Designing an antibody against an Hsp20 family protein

The surface covered by the binder was mostly beta strand, a patch of hydrophobic side chains bordered by acidic ones. It belonged to an Hsp20/alpha crystallin family protein from Chloroflexota, and the sequence used may represent one domain of it. The binder was an antibody Fv. All structures and binding effects described here were predicted by computer, and none was measured.

Target sequence: MIRSTRTHRPPTDVIELADKILVLVEIAGMQTEDLNISLHEKRLTISGRRKKPEHHQAAYHQLEIGFGDFKVELDLPWTIEKDDVTATYEAGLLAVELPRKTSRTIPIVDVSGDA

Starting design: VH: EVQLVESGGGLVQPGGSLRLSCAASGFTIRSYPIHWVRQAPGKGLEWVAAINVKNGRTYYADSVKGRFTISADTSKNTAYLQMNSLRAEDTAVYYCSRRKNPFIIDVWGQGTLVTVSS VL: DIQMTQSPSSLSASVGDRVTITCRASQDIYIFLAWYQQKPGKAPKLLIYSASSLESGVPSRFSGSRSGTDFTLTISSLQPEDFATYYCQQLLIEPHTFGQGTKVEIK

Predicted starting complex, target first:
């Protein structure tokens, strides 16, 4: 069994939007249970393991796909509540949403006054 | 089953006001942003507004800023679009929709017609 | 704002034809692109999300692809129920703009 021991650093974009930071990680071949997202103060860590398929009775002619551990570490500009962080993985793209704390100005509609 | 049902459309004169409702069932609007999208007769889809109850943010297209207000009542699991200073170009079918996650808007209501005419 | 330029605005095709509709974003939207089908008097119906992922219950003759900021919806063999208007929408940044639509008509 050939196993990479190097920590892979997938391509990662960080987009600051008005209401959130959006972290986009290109990492193909993942399952959500293999992803770990941790937040310590302002340090975001995204990590996981891309498992290499094992093929019994196979002859390998070329091996270039990076399997094994990966990690992305980012220092955030503010502290974010862990419960406010969401992560979604689709089509080889991990999207992590990191909302800004902001004043809430959602209008409350009084239905008793709705004539 | 996840559903959205719009109501409150009708005929209104220019300069008038109307409030649309988007009643949600099968999920809580506390957890999923609600979007409003409109379609003028014979025209394409136009994004209008969104509310994210979880973070308290509201968003508006430039064409409706200052005239429309999106809001929510979580106890009734309903979002609202208050439309003031209505114009003829606001005539459209108004849909509400749910954003399941950053990649997906998965549920649409049936739409409610707003006609702004003298 | 991100502009979504959809082409063609209309096309005529026969049952069994391969149909291709394109949408171009004015800036990079990654895979934050959805395709919808809309029939007259009905709400839009999600076909493709994340540029290429097929929504549950959508026939496999529908597919989506991406090359940079160019996105393609393909119907491999057009069926009678596929005559409709198709829209793309970007979901990266508010306002979440739509393409202008492509009407697919019977030839």
């Amino acid at each position: 069994m050939i196993r990479s021991t190097r920590t892979h650093r997938p391509p990662t974009d960080v987009i600051e939007l008005a209401d959130k930071i959006l972290v986009l990680v290109e990492i193909a071949g993942m399952q959500t249970e293999d992803l770990n997202i941790s937040l310590h103060e302002k340090r975001l860590t995204i990590s996981g393991r891309r498992k290499k398929p094992e093929h019994h009775q196979a002859a390998y002619h070329q091996l270039e796909i990076g399997f094994g551990d990966f990690k992305v570490e980012l220092d955030l500009p503010w502290t974010i509540e862990k419960d406010d962080v969401t992560a979604t993985y689709e089509a080889g793209l991990l999207a992590v949403e990191l909302p800004r704390k902001t004043s809430r100005t959602i209008p409350i509609v009084d239905v008793s006054g709705d004539a | 089953e996840v559903q959205l049902v719009e109501s409150g459309g009708g005929l209104v004169q220019p300069g008038g006001s109307l409030r649309l409702s988007c009643a949600a069932s099968g999920f809580t609007i506390r957890s999923y942003p609600i979007h409003w999208v409109r379609q003028a007769p014979g025209k394409g889809l136009e994004w209008v507004a969104a509310i994210n109850v979880k973070n308290g943010r509201t968003y508006y297209a430039d064409s409706v800023k200052g005239r429309f207000t999106i809001s929510a009542d979580t106890s009734k699991n309903t979002a609202y679009l208050q439309m003031n200073s209505l114009r003829a170009e606001d005539t459209a079918v108004y849909y509400c929709s749910r954003r399941k996650n950053p990649f997906i808007i998965d549920v649409w209501g049936q739409g409610t017609l707003v006609t702004v005419s003298s | 704002d991100i502009q979504m330029t959809q082409s063609p605005s209309s096309l005529s095709a026969s049952v069994g034809d391969r149909v291709t509709i394109t949408c171009r974003a004015s800036q990079d939207i990654y895979i934050f692109l959805a395709w919808y089908q809309q029939k007259p008097g009905k709400a839009p119906k999600l076909l493709i999300y994340s540029a290429s992922s097929l929504e549950s219950g959508v026939p496999s003759r529908f597919s989506g692809s991406r090359s940079g900021t160019d996105f393609t919806l393909t119907i491999s063999s057009l069926q009678p129920e596929d005559f409709a208007t198709y829209y793309c929408q970007q979901l990266l940044i508010e306002p979440h703009t739509f393409g202008q639509g492509t009407k697919v008509e019977i030839k």

Numbering runs sequentially along each chain and follows no antibody scheme. H: marks the binder's heavy chain and L: its light chain, while target residues have no prefix. At the start, CDR-H3 lay over Thr88, Glu90, Leu93, Ala95 and Glu97, CDR-L1 reached Asp13, Ile15, Leu24 and Leu93, and CDR-H2 met Asp19. Each round applied one or two swaps to the running best.

Round 1 combined H:Asn52→Gly in CDR-H2 with L:Tyr30→Arg in CDR-L1. Compared with the running best, the variant showed a large loss of predicted affinity, and no reliable pose was found. H:Asn52 had made no stable contact, whereas L:Tyr30 had hydrogen-bonded to Asp13 and packed against it, Ile15 and Leu24. Arginine may have been a poor substitute for a ring on those hydrophobic residues, or glycine may have loosened its loop. The paired swaps could not be judged separately.

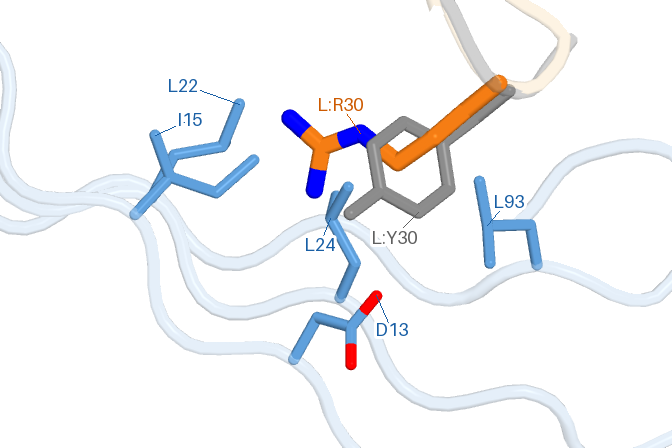
L:Tyr30→Arg laid onto the earlier pose near Asp13, Ile15 and Leu24, with the old side chain gray, the new one orange and target residues blue. These views use one predicted model apiece and draw its polar contacts as dashes; the text goes by what most predictions agree on, which may be fewer bonds.

In round 2, H:Arg57→Leu in CDR-H2 seemed to leave predicted affinity intact. Both side chains packed against Asp19. The arginine had formed no salt bridge in this pose, which may be why its charge was dispensable. The running best stayed as it was.

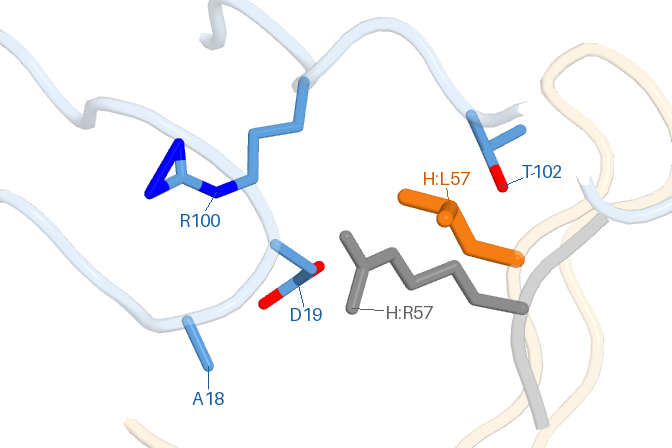
H:Arg57→Leu beside Asp19 and Arg100.

Round 3 made the swap L:Ser50→Pro in CDR-L2, which was predicted to fall far behind the running best. The serine had only grazed Glu90 and Ala91, and the variant had no dependable pose. So light a contact hardly explained the loss. Proline restricts the backbone and lacks an amide hydrogen, so it may have distorted the loop.

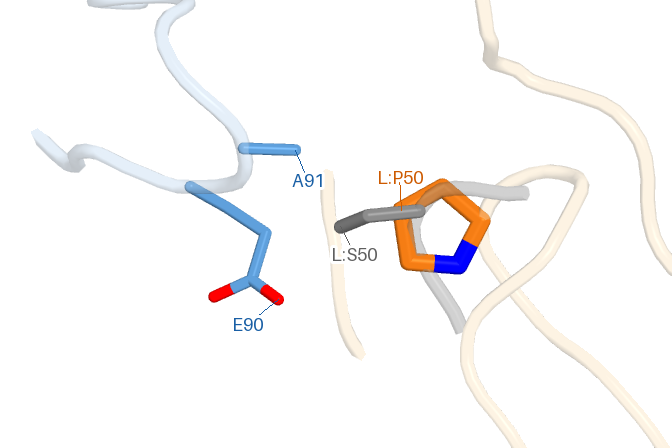
L:Ser50→Pro near Glu90 and Ala91.

Round 4 tried H:Asn101→Asp in CDR-H3. Of the two designs, the better predicted binder was the running best. Either residue packed against Thr88, and the two are nearly identical in shape. The likely difference was charge, since aspartate brought a carboxylate close to a strand that already carried Glu90.

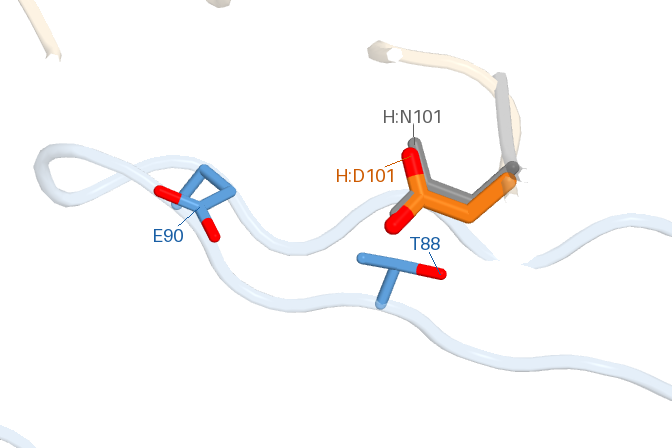
H:Asn101→Asp with Thr88 and Glu90.

In round 5, the binder carrying H:Ile104→Leu in CDR-H3 showed essentially no change in predicted affinity. Isoleucine had brushed Glu90, and leucine made no lasting contact. Little seemed to depend on that touch, and the swap was not kept.

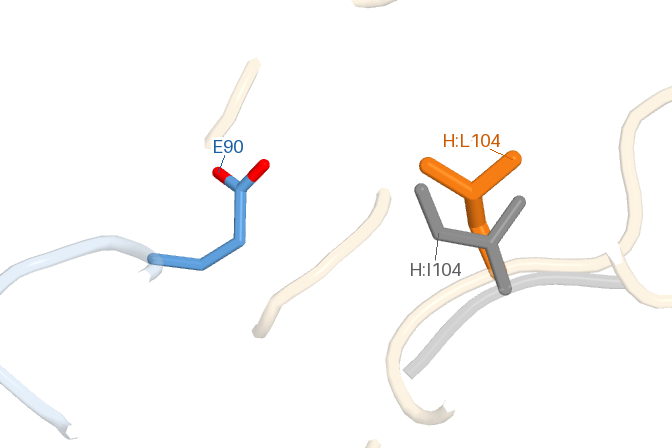
H:Ile104→Leu near Glu90.

In round 6, H:Phe103→Asp in CDR-H3 appeared to diminish predicted affinity sharply. The phenylalanine had spread across Thr88, Glu90, Leu93 and Ala95, and without it no convincing pose emerged. Aspartate probably failed in two ways, removing a broad nonpolar surface and placing negative charge beside Glu90. Burying a charge is costly when no partner replaces the water it sheds.

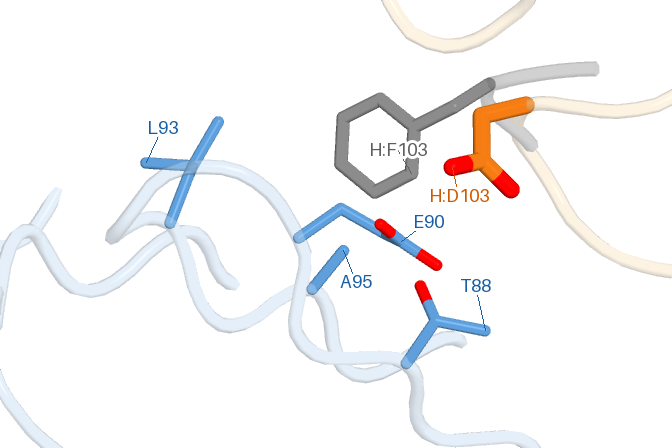
H:Phe103→Asp with Thr88, Glu90, Leu93 and Ala95.

Round 7 paired L:Tyr49→His in the framework with L:Leu92→Glu in CDR-L3. This variant was predicted to come out far behind the running best, with no reliable pose. L:Tyr49 had rested against Glu90, while L:Leu92 had lightly touched Ile15, Leu17 and Leu22. A carboxylate would be poorly suited to those three hydrophobic residues, but the smaller ring at L:49 could also have been responsible.

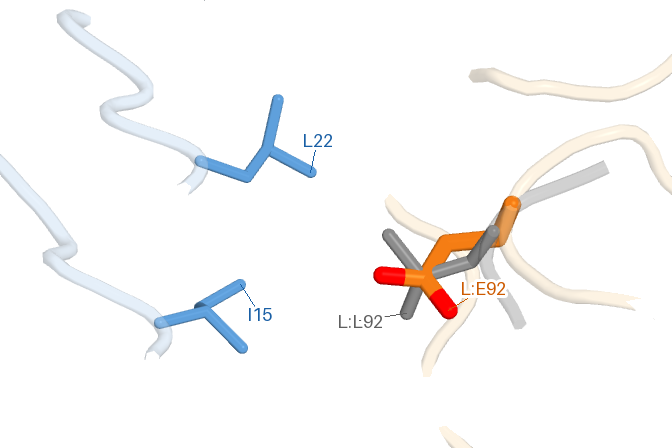
L:Leu92→Glu near Ile15 and Leu22.

Round 8 introduced H:Ile51→Thr in CDR-H2. Between this variant and the running best, the prediction favored neither. Isoleucine had no stable contact with the target, and threonine merely grazed Ile106. Both branch at the beta carbon, so the loop may have changed little. The swap was left behind.

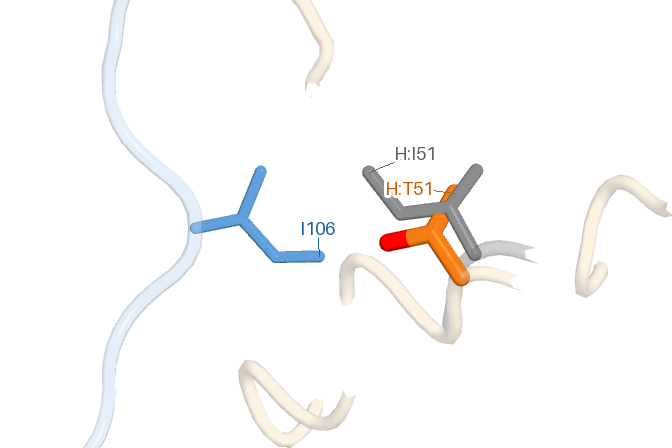
H:Ile51→Thr near Ile106.

In round 9, the binder carrying L:Leu92→Tyr had about the same predicted affinity as the running best. Tyrosine packed against Leu22, replacing leucine's faint contacts with Ile15, Leu17 and Leu22. There was apparently room for a ring, but a firmer contact brought no net benefit, and leucine stayed.

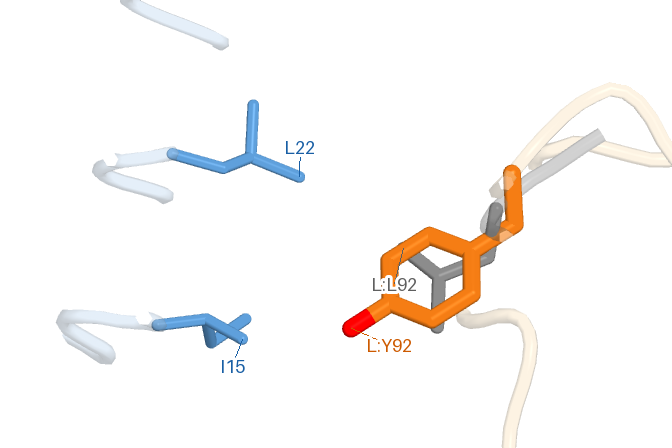
L:Leu92→Tyr with Ile15 and Leu22.

In round 10, H:Pro102→Phe in CDR-H3 seemed to enhance predicted affinity, and the variant became the running best. Proline had packed only against Glu97, whereas phenylalanine also reached Thr86 and Ala95. A flat ring can cover more of a sheet, which plausibly helped. The pose shifted as well. H:Asn55 came to rest on Asp84, H:Arg57 exchanged its packing on Asp19 for a salt bridge and a hydrogen bond to that residue's backbone, and L:Glu94 was no longer close to the like charge of Asp19. Part of the gain may have come from these distant adjustments.

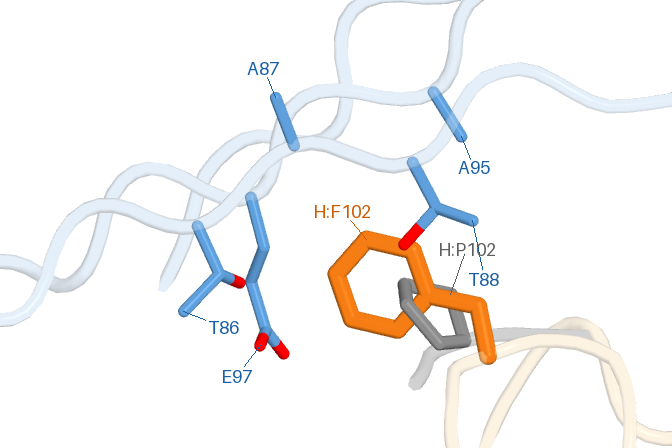
H:Pro102→Phe with Thr86, Ala95 and Glu97.

Round 11 combined H:Asn55→Val and H:Arg57→His in CDR-H2. The pair was predicted to come out ahead of the running best, and both swaps were carried forward. Valine kept the packing on Asp84 and added Pro99, a suitable nonpolar partner. Histidine gave up arginine's salt bridge but hydrogen-bonded to Asp19 and packed against it, while retaining the contact with Pro99 and the hydrogen bond to the Arg100 backbone. A closer fit may have outweighed the lost ion pair, though neither swap could be credited alone.

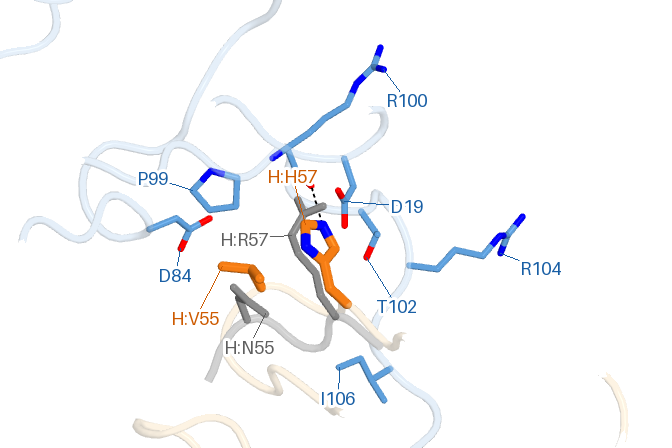
H:Asn55→Val and H:Arg57→His with Asp19, Asp84, Pro99 and Arg100.

Round 12 tried L:Ser50→His. Of the two designs, the running best was by far the better predicted binder. Serine had scarcely reached Glu90, whereas histidine packed against it and formed a hydrogen bond. However, H:Phe103 lost its packing on Glu90 and Leu93, and L:Tyr30 picked up a contact with Leu93. The bulkier residue seemed to have won a local bond at the expense of a more valuable neighbor. Together with the proline result, this suggested a position with little tolerance for added bulk or altered shape.

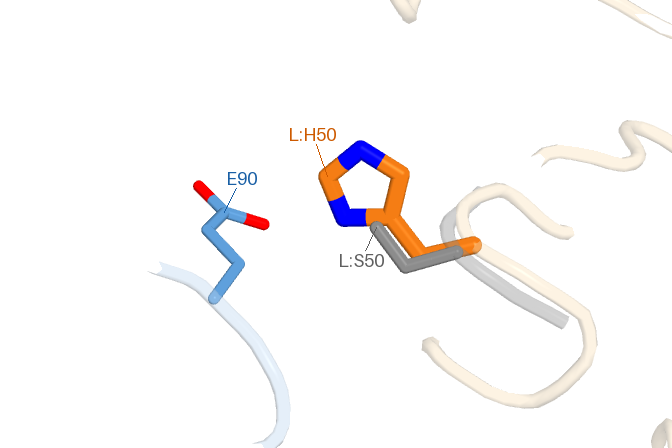
L:Ser50→His beside Glu90.

In round 13, the binder carrying H:Ser31→Asn in CDR-H1 showed no appreciable change in predicted affinity. Neither residue made a stable contact, as would be expected for a site away from the interface. Serine was retained.

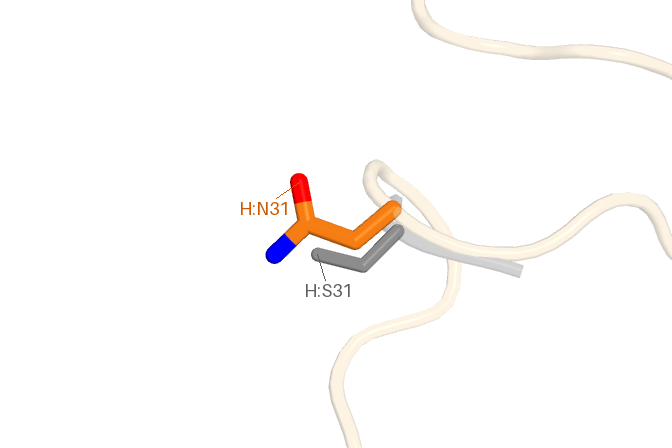
H:Ser31→Asn, with no target residue close enough to be drawn.

In round 14, L:Ser53→Thr in CDR-L2 appeared to leave predicted affinity where it was. Both residues hydrogen-bonded to Glu90. Threonine preserved the hydroxyl and its extra methyl group seemed to add nothing, so the running best was unchanged.

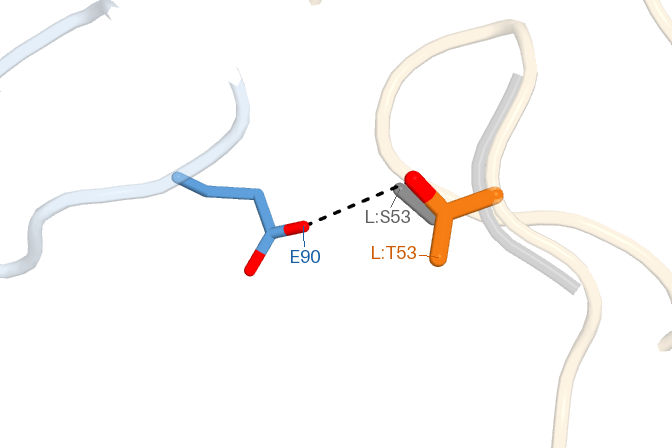
L:Ser53→Thr beside Glu90.

Round 15 made the swap L:Phe32→Val in CDR-L1, which was predicted to come out ahead and became the running best. Phenylalanine had packed against Leu24, Leu93 and Ala95, while valine only brushed Leu93. Locally that meant less contact, but the pose shifted, bringing H:Phe102 onto Leu24 and L:Ile31 onto Ala91. One reading was that two rings had been competing for the same hydrophobic patch, and that shrinking one let the other settle.

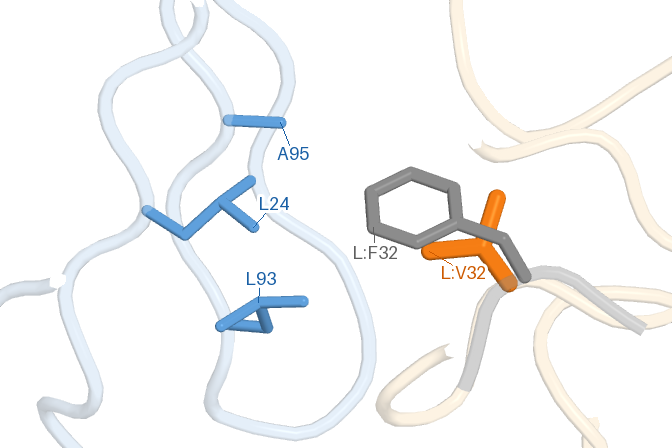
L:Phe32→Val with Leu24, Leu93 and Ala95.

Round 16 introduced L:Ser53→Arg. Neither the variant nor the running best stood out as the better predicted binder. In the shifted pose serine only grazed Glu90, and arginine formed a salt bridge with it. An ion pair at the edge of an interface often gains little, because water competes for both charges and a long side chain must lose freedom. That may have applied here, and the swap was not kept.

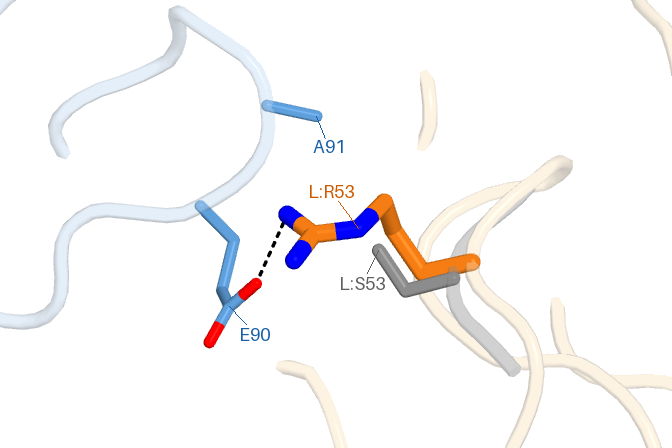
L:Ser53→Arg near Glu90 and Ala91.

In round 17, the binder carrying L:Tyr30→Glu showed a loss of predicted affinity against the running best. Tyrosine had hydrogen-bonded to Asp13 and packed against it, Leu24 and Leu93. Glutamate kept only the Leu93 contact and sat near the like charges of Asp13 and Glu26, while L:Asp28 also came close to Asp13. Repulsion probably compounded the loss of the ring. Since the earlier variant containing arginine had also fared badly, charge alone was unlikely to be all that mattered here.

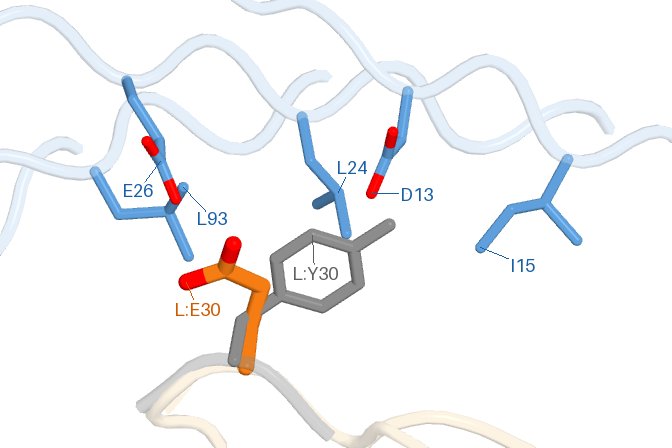
L:Tyr30→Glu with Asp13, Leu24, Glu26 and Leu93.

In round 18, L:Leu92→Val seemed to leave predicted affinity intact. Both residues touched Leu22 and Leu24 only lightly. As with tyrosine, a change of size among uncharged side chains made little difference, and leucine remained.

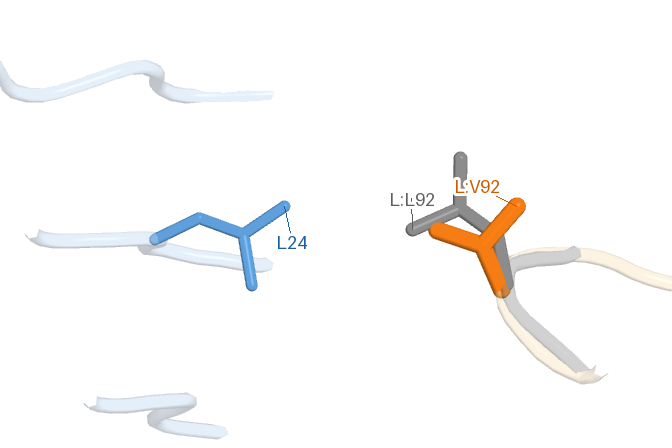
L:Leu92→Val near Leu24, with the old binder laid onto the new pose.

The best design overall was the one from round 15, carrying H:Asn55→Val, H:Arg57→His, H:Pro102→Phe and L:Phe32→Val. It was predicted to bind far better than the starting design, and its interface was modelled with confidence.

Final design: VH: EVQLVESGGGLVQPGGSLRLSCAASGFTIRSYPIHWVRQAPGKGLEWVAAINVKVGHTYYADSVKGRFTISADTSKNTAYLQMNSLRAEDTAVYYCSRRKNFFIIDVWGQGTLVTVSS VL: DIQMTQSPSSLSASVGDRVTITCRASQDIYIVLAWYQQKPGKAPKLLIYSASSLESGVPSRFSGSRSGTDFTLTISSLQPEDFATYYCQQLLIEPHTFGQGTKVEIK

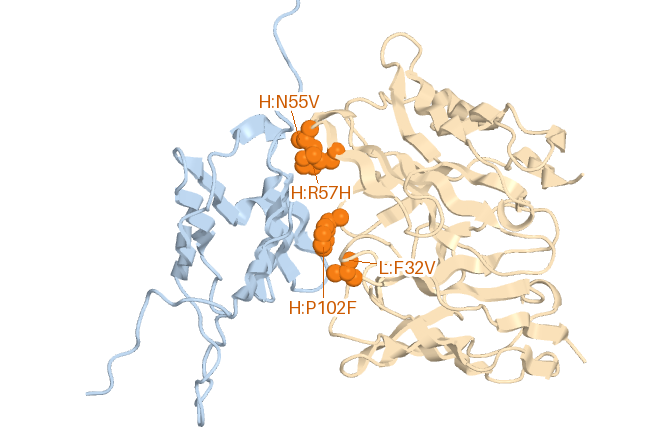
The whole final complex, with the target pale blue, the binder pale orange and side chains that differ from the start as orange spheres.

The predictions favored aromatic cover for the target's hydrophobic strands. H:Phe102 lay on Leu22, Leu24, Ala95 and Glu97, and H:Phe103 on Thr88, Glu90, Leu93 and Ala95. L:Tyr30 suited the boundary, offering a ring to Leu24 and Leu93 and a hydroxyl to Asp13. Beside these, the predictions preferred smaller residues, with valine at L:32 and serine at L:50. Around Asp19, Asp84 and Pro99 they favored the pairing of H:Val55 and H:His57, with H:Tyr59 supplying another hydrogen bond to Asp19. The final model also had hydrogen bonds from H:Lys54 and H:Val55 to the target backbone and a salt bridge between L:Glu94 and Lys20, though their worth was not tested separately.

The predictions disfavored acidic side chains at H:101, H:103 and L:30, near the target's own carboxylates, and proline or histidine at L:50. Added contacts at L:53 and L:92 earned nothing. On this surface, the modelled designs did best with well-seated rings, room around them, and neutral hydrogen-bond donors facing the acidic border.